# Tuning a minibinder against a Rap1a immunity protein domain

Our target is a Rap1a immunity protein domain-containing protein from Alphaproteobacteria: MRRGSICLPLAALFAAAMSSPASAASGDMTVATFLSKYDALLKKGLFALGSADAKLLKAEGEAAGEAYSARLRADKAAGRAPHSCPPPRGRLSQNEFIRGVQQYPSASRGQVTLKMAVADLMRKKFPC

We start from this 63-residue minibinder: MKEDFKKMSKKEREDFIADLLFLIIFVGAFPNGAKEERLEKFEIVKDDVSEEQVKIAEDFMKN

The two are predicted to dock like this:
């Protein structure tokens, strides 16, 4: 009987997730993962801020925001036109970000990172 | 204002807290534009949530 061998691939997927460099804050979290975790946090109110997911979303958001800021600095240093033109206090509101990422079709949300979403939404909100 | 928060419906209060959670979690994604708004909104909510919730939020904002 050879049915037991099929279960090993599922265990390998679990081990691969444990070793992923994506566990370090990268800004590469997908919109699908972000919306799932954010919706769960909203149900907890301020208690959510004590959870590992709140820290993870904070770190991923900061990495995505820093990557976008670095992009704007690099374009300026190279003499290229800036991707967007935010004022010094320019940010997305909760509604703007959440509604913006919800506009991605559900089937594509696993392929859009927070980095991509921040860039898209910043350009829409703060055109040059 | 604090009086405006207490007069809000349950849904409006939930939306206010959701906006505050976004500001607390994501203020670092864009440099400092939301820091003052975050603190102002947190002060509005403080009297209507538990001391444990206040401590959790304050500890999160330190990191």
């Amino acid at each position: 009987m050879r049915r037991g061998s099929i279960c090993l691939p599922l265990a390998a997927l679990f081990a691969a997730a444990m070793s992923s460099p994506a566990s370090a804050a990268s800004g590469d979290m997908t919109v699908a993962t972000f919306l799932s975790k954010y919706d769960a946090l909203l149900k907890k109110g301020l208690f959510a801020l004590g959870s590992a997911d709140a820290k993870l979303l904070k770190a991923e958001g900061e990495a995505a925001g820093e990557a976008y800021s670095a992009r704007l600095r690099a374009d300026k240093a190279a003499g290229r036109a800036p991707h967007s033109c935010p004022p010094p206090r320019g940010r997305l509101s909760q509604n703007e970000f959440i509604r913006g990422v919800q506009q991605y079709p559900s089937a594509s949300r696993g392929q859009v990172t927070l980095k991509m979403a921040v860039a898209d939404l910043m350009r829409k909100k703060f055109p040059c | 204002m604090k009086e405006d928060f207490k007069k809000m419906s349950k849904k409006e209060r939930e939306d206010f807290i959701a906006d505050l959670l976004f500001l607390i979690i994501f203020v670092g994604a864009f440099p400092n534009g939301a820091k003052e708004e975050r603190l102002e909104k947190f002060e509005i909510v403080k009297d209507d949530v538990s001391e444990e919730q206040v401590k959790i939020a304050e500890d999160f904002m330190k990191n």

The site is largely helical and hydrophobic. From the binder's first helix, Leu21, Ile24 and Ile25 gather around target Leu49, while Phe26 reaches target Phe34 and Leu57. The following loop meets target Leu92, and the third helix covers target Leu46 and Phe47.

Every structure and binding effect here is computed, not measured. We compare each variant with the best design so far, the reference.

## Phe30→Met + Glu36→Asp

Carrying Phe30→Met + Glu36→Asp, the binder is predicted to bind far worse than the starting design. Binder Phe30 rests on target Leu92, while Glu36, in the second helix, has no stable partner. The variant cannot be placed reliably. Losing the ring may matter, but we cannot separate the substitutions.

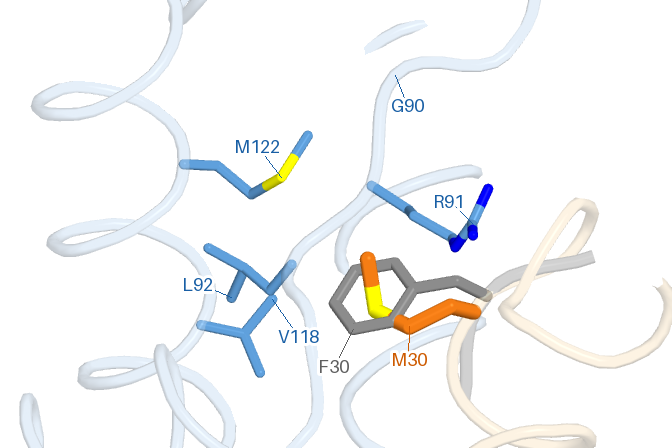
Phe30→Met near target Arg91, Leu92 and Met122, with the old side chain gray, the new one orange and target residues blue. Each close-up shows one of several predicted models, with close polar atoms joined by dashes; the description keeps to bonds found in a majority of the models.

## Asn32→Leu + Ala34→Gly

Next, Asn32→Leu + Ala34→Gly and its predicted consequence for binding: a gain. In the binder's loop, polar Asn32 makes no lasting contact, whereas leucine settles against target Leu92 and Phe97. Position 34 stays uninvolved. Hydrophobic burial is a plausible reason, though glycine's flexibility could contribute. Both substitutions enter the reference.

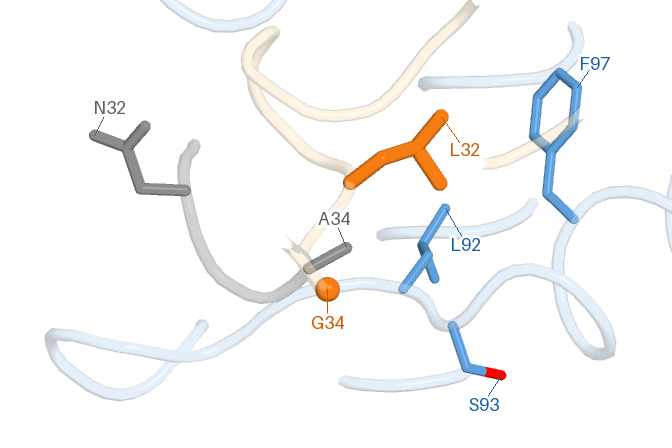
Asn32→Leu + Ala34→Gly near target Leu92 and Phe97, with the old binder laid onto the new pose.

## Gln53→Glu

Let's talk about Gln53→Glu. It helps predicted binding, and we carry it forward. This third-helix position lies against target Leu46 and Phe47 before and after, so its own contacts don't explain why a negative charge helps. Elsewhere, the backbone of binder Ala18 gains a hydrogen bond to target Tyr38, while binder Asp19 loses one to target Gln94.

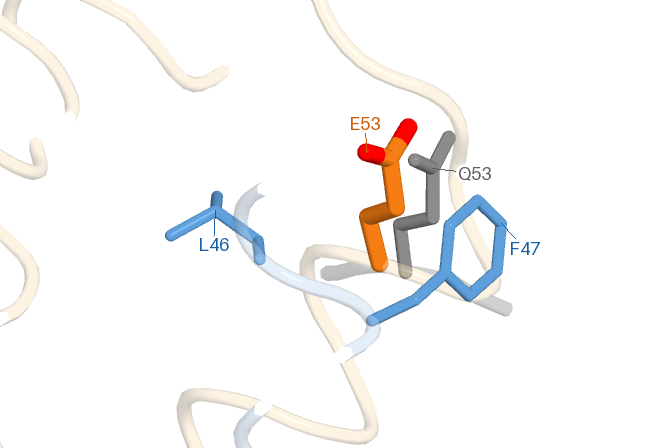
Gln53→Glu beside target Leu46 and Phe47.

## Lys41→Met

Now, when it comes to Lys41→Met, modelled binding gets far worse. Neither side chain engages the target steadily from the second helix. Yet the Ala18 hydrogen bond disappears, and binder Leu21 lets go of target Gly45 and Leu46, suggesting an indirect effect on how the first helix sits.

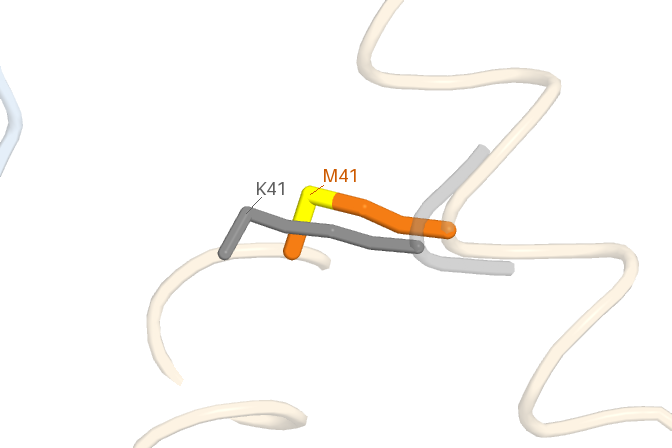
Lys41→Met, with no target residue close enough to draw.

## Lys35→Glu

Once Lys35→Glu is introduced, the binder is predicted to become much weaker. Lys35, also in the second helix, has no regular target contact, and the variant has no dependable pose. Reversing the charge might disturb the binder's own electrostatics, but the contacts offer no explanation.

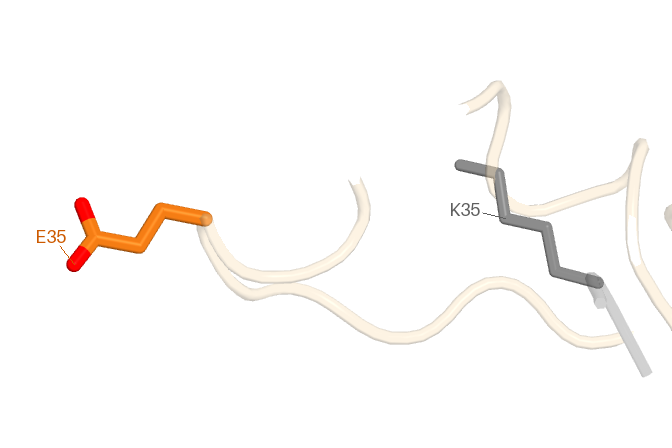
Lys35→Glu laid onto the earlier design's pose, with no target residue near enough to show.

## Phe22→Tyr + Ala29→Gly

With Phe22→Tyr + Ala29→Gly, expected binding falls far below the reference. The binder's ring at 22, now bearing a hydroxyl, keeps target Tyr38, Gln94 and Phe97 but trades Ser93 for Ile98. Removing the methyl at loop position 29 gives up target Gly61 and Glu62. Backbone hydrogen bonds from binder Ala18 to target Tyr38 and binder Gly33 to target Arg91 also go. Either substitution could be responsible.

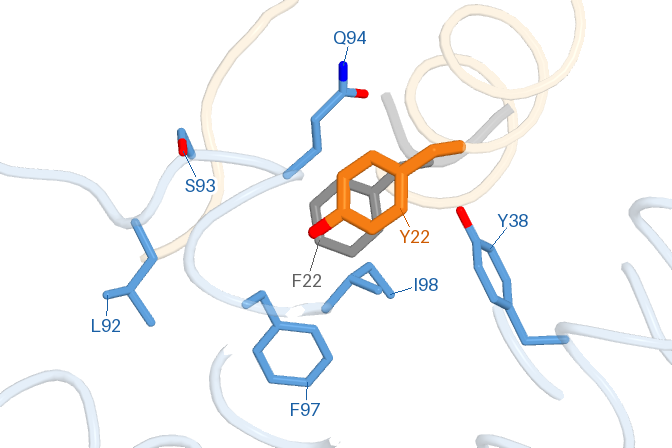
Phe22→Tyr among target Tyr38, Gln94, Phe97 and Ile98.

## Phe42→Leu

Consider Phe42→Leu and its computed effect on binding: a large loss. Both side chains only graze target Leu46 from the second helix, but the Ala18 and Gly33 hydrogen bonds vanish. Perhaps the larger ring braces the binder's own helices.

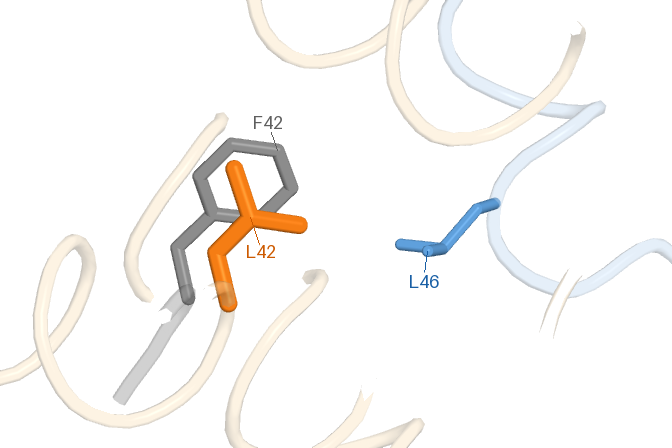
Phe42→Leu beside target Leu46.

## Leu21→Ile + Lys35→Glu

Let's turn to Leu21→Ile + Lys35→Glu. Predicted binding is about unchanged, so the reference stays. Binder Ile21 keeps target Leu42 and Gly45 but gives up Leu46 and Leu49, and position 35 still has no steady partner. Remember that Lys35→Glu alone is very damaging. Isoleucine appears to offset that, although its reduced contacts don't tell us how.

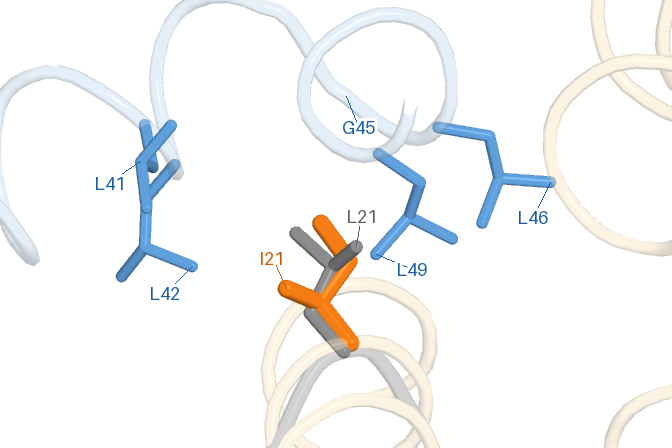
Leu21→Ile near target Leu42, Gly45, Leu46 and Leu49.

## Leu21→Ile + Phe42→Leu

As for Leu21→Ile + Phe42→Leu, modelled binding gets worse. Ile21 sheds the same contacts, and binder Leu42 still only brushes target Leu46. Binder Leu20 and Ile25 pick up target Leu46 and Ala54, respectively. The loss is smaller than with Phe42→Leu alone, so isoleucine again seems to cushion a harmful substitution.

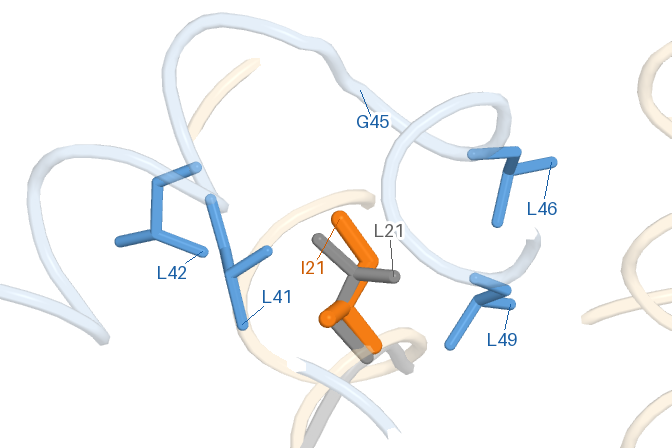
Leu21→Ile with target Leu41, Leu42, Gly45, Leu46 and Leu49.

## Arg38→His

Once Arg38→His is in place, predicted binding is much weaker. Neither residue holds on to the target from this second-helix position, but binder Ala29 leaves target Gly61 and the Gly33 hydrogen bond is lost. The long, charged arginine may help position the binder's loop.

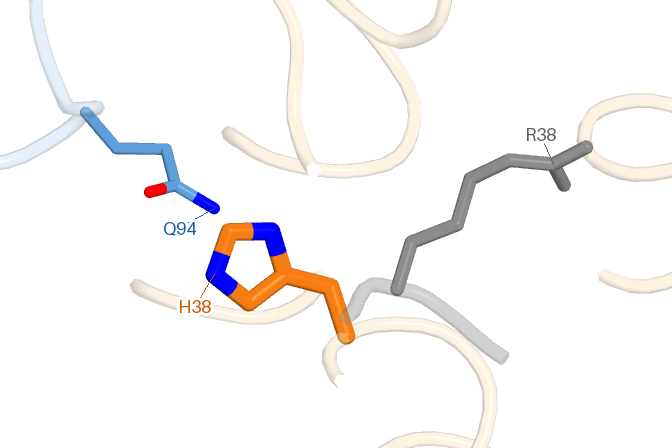
Arg38→His near target Gln94.

## Glu3→Ile + Lys41→Met

Carrying Glu3→Ile + Lys41→Met, the binder is expected to bind far worse than the reference. Two charged residues without stable target contacts become hydrophobic, one near the binder's amino terminus, and no trustworthy pose emerges. Lys41→Met is already harmful alone, and Ile3 evidently fails to rescue it.

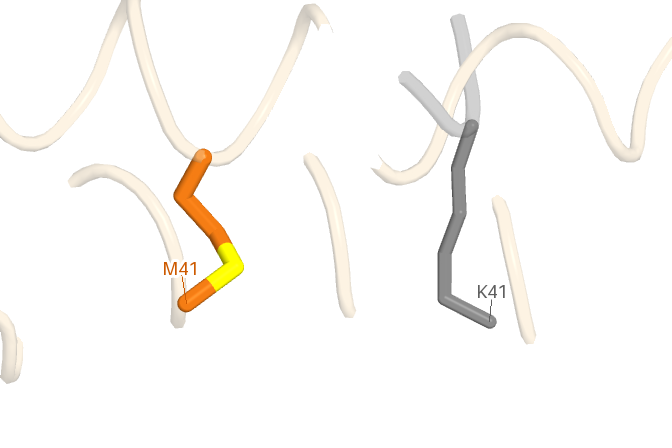
Lys41→Met laid onto the earlier design's pose, with no target residue within drawing range.

## Val27→Trp + Gly28→Phe

Now Val27→Trp + Gly28→Phe, and its predicted consequence for the complex: a large loss. In the binder's loop, Val27 skims target Lys58 and Gly28 skims target Glu62. Tryptophan finds no lasting partner, phenylalanine still only skims Glu62, and the Ala18 hydrogen bond goes. The rings add bulk without new packing and may strain the loop.

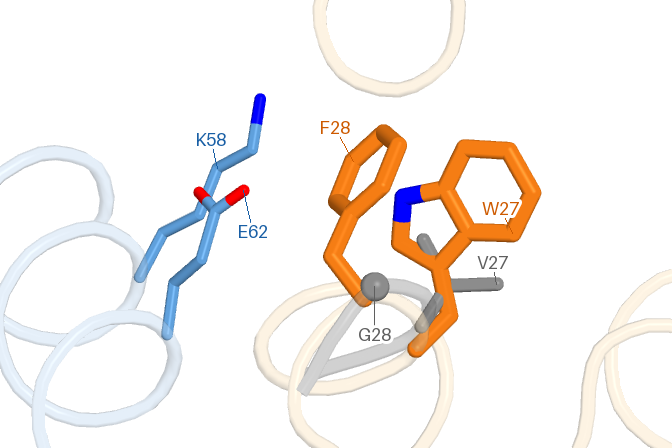
Val27→Trp + Gly28→Phe near target Lys58 and Glu62.

## Asp19→Asn + Ile25→Arg

Let's look at Asp19→Asn + Ile25→Arg. It badly hurts predicted binding. Binder Asp19 only brushes target Gln94, but Ile25 nestles among target Leu49, Leu57 and Lys58. Arginine would bring a positive charge beside two leucines and a lysine. That makes it the likelier cause, though it isn't tested alone and the variant's pose is uncertain.

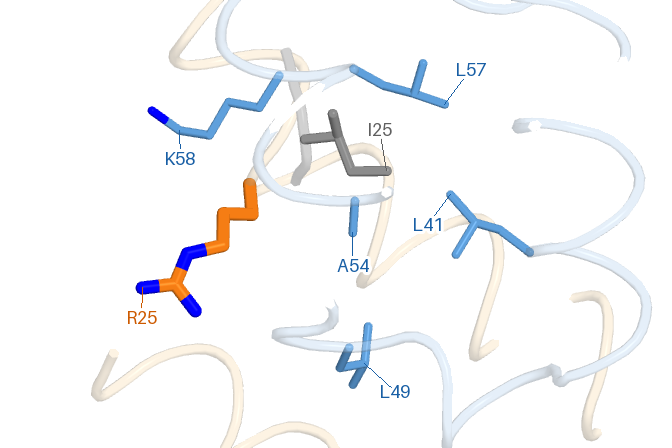
Ile25→Arg among target Leu49, Leu57 and Lys58.

## Phe26→Leu

When it comes to Phe26→Leu, computed binding gets far worse. The binder's phenylalanine spans target Phe34, Leu57 and Gly61, while leucine reaches only Phe34. New contacts appear elsewhere, but the Ala18 and Gly33 hydrogen bonds are lost. This hydrophobic spot seems to need the ring's reach and broad face.

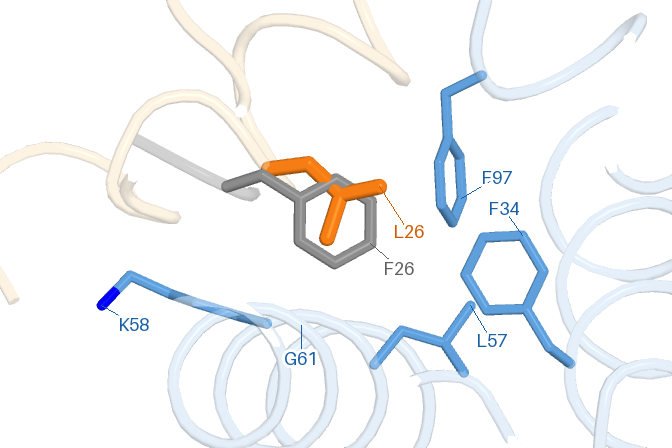
Phe26→Leu among target Phe34, Leu57 and Gly61.

## Leu21→Ile + Val27→Ala

Once Leu21→Ile + Val27→Ala is introduced, predicted binding becomes tighter, and this variant becomes the reference. Ile21 again keeps target Leu42 and Gly45, Ala27 drops a marginal touch on target Lys58, and binder Ile25 gains target Ala54. The earlier pairings suggest isoleucine contributes, but neither substitution is tested alone. Notice that the Ala18 hydrogen bond disappears here too, so it cannot be essential.

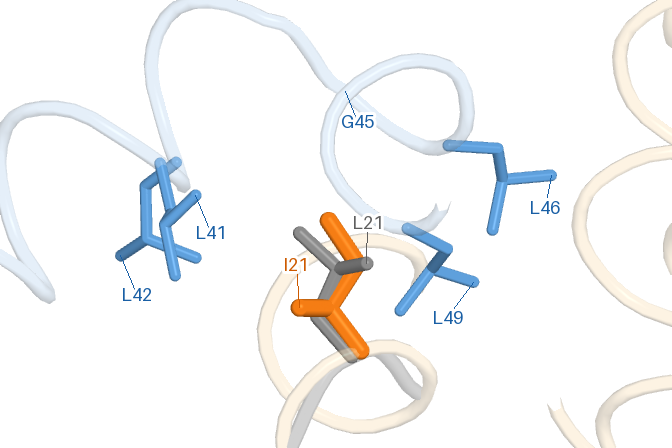
Leu21→Ile beside target Leu42, Gly45, Leu46 and Leu49.

## Ala18→His

Carrying Ala18→His, the binder is predicted to bind much like the reference, which we keep. Both residues lean on target Leu42 from the first helix, although binder Phe30 loses target Leu72 in the variant. There seems to be room for the larger side chain, but no reward.

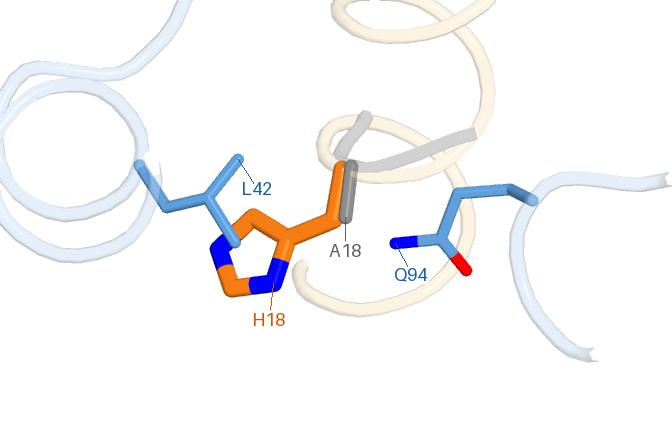
Ala18→His near target Leu42 and Gln94.

## What the target wants

The best design combines Leu21→Ile + Val27→Ala + Asn32→Leu + Ala34→Gly + Gln53→Glu and is predicted to bind far better than the start, with a confidently modelled interface.

Here is its sequence: MKEDFKKMSKKEREDFIADLIFLIIFAGAFPLGGKEERLEKFEIVKDDVSEEEVKIAEDFMKN

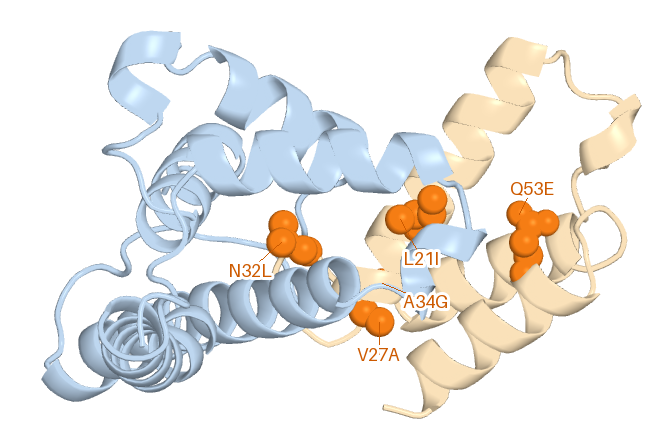
The whole complex, with the target pale blue, the binder pale orange and side chains that differ from the start as orange spheres.

The predictions favor a hydrophobic face on the binder's first helix. That means isoleucine at 21 against target Leu42, isoleucines at 24 and 25 around target Leu49, phenylalanine at 22 against target Tyr38 and Phe97, and another at 26 against target Phe34 and Leu57.

In the binder's loop, they favor small residues at 27 to 29, followed by hydrophobic ones: Phe30 on target Leu72, and Pro31 and Leu32 around target Leu92. Polar contacts complete this region. The backbones of Pro31 and Gly33 hydrogen-bond to target Leu92 and Arg91, respectively, and binder Glu37 forms a salt bridge with that arginine.

On the third helix, Glu52, Glu53 and Ile56 cover target Phe47, with glutamate preferred over glutamine at 53. Binder Val49 meets target Leu46, and Phe60 lies across target Leu49, Ala54, Lys55 and Lys58.

The predictions argue against shrinking binder Phe26 and, less certainly because the substitutions come in pairs, against charge at 25 or bulky rings at 27 and 28. They also favor keeping binder Lys35, Arg38, Lys41 and Phe42. These hardly meet the target, yet the single substitution tried at each sharply weakens predicted binding.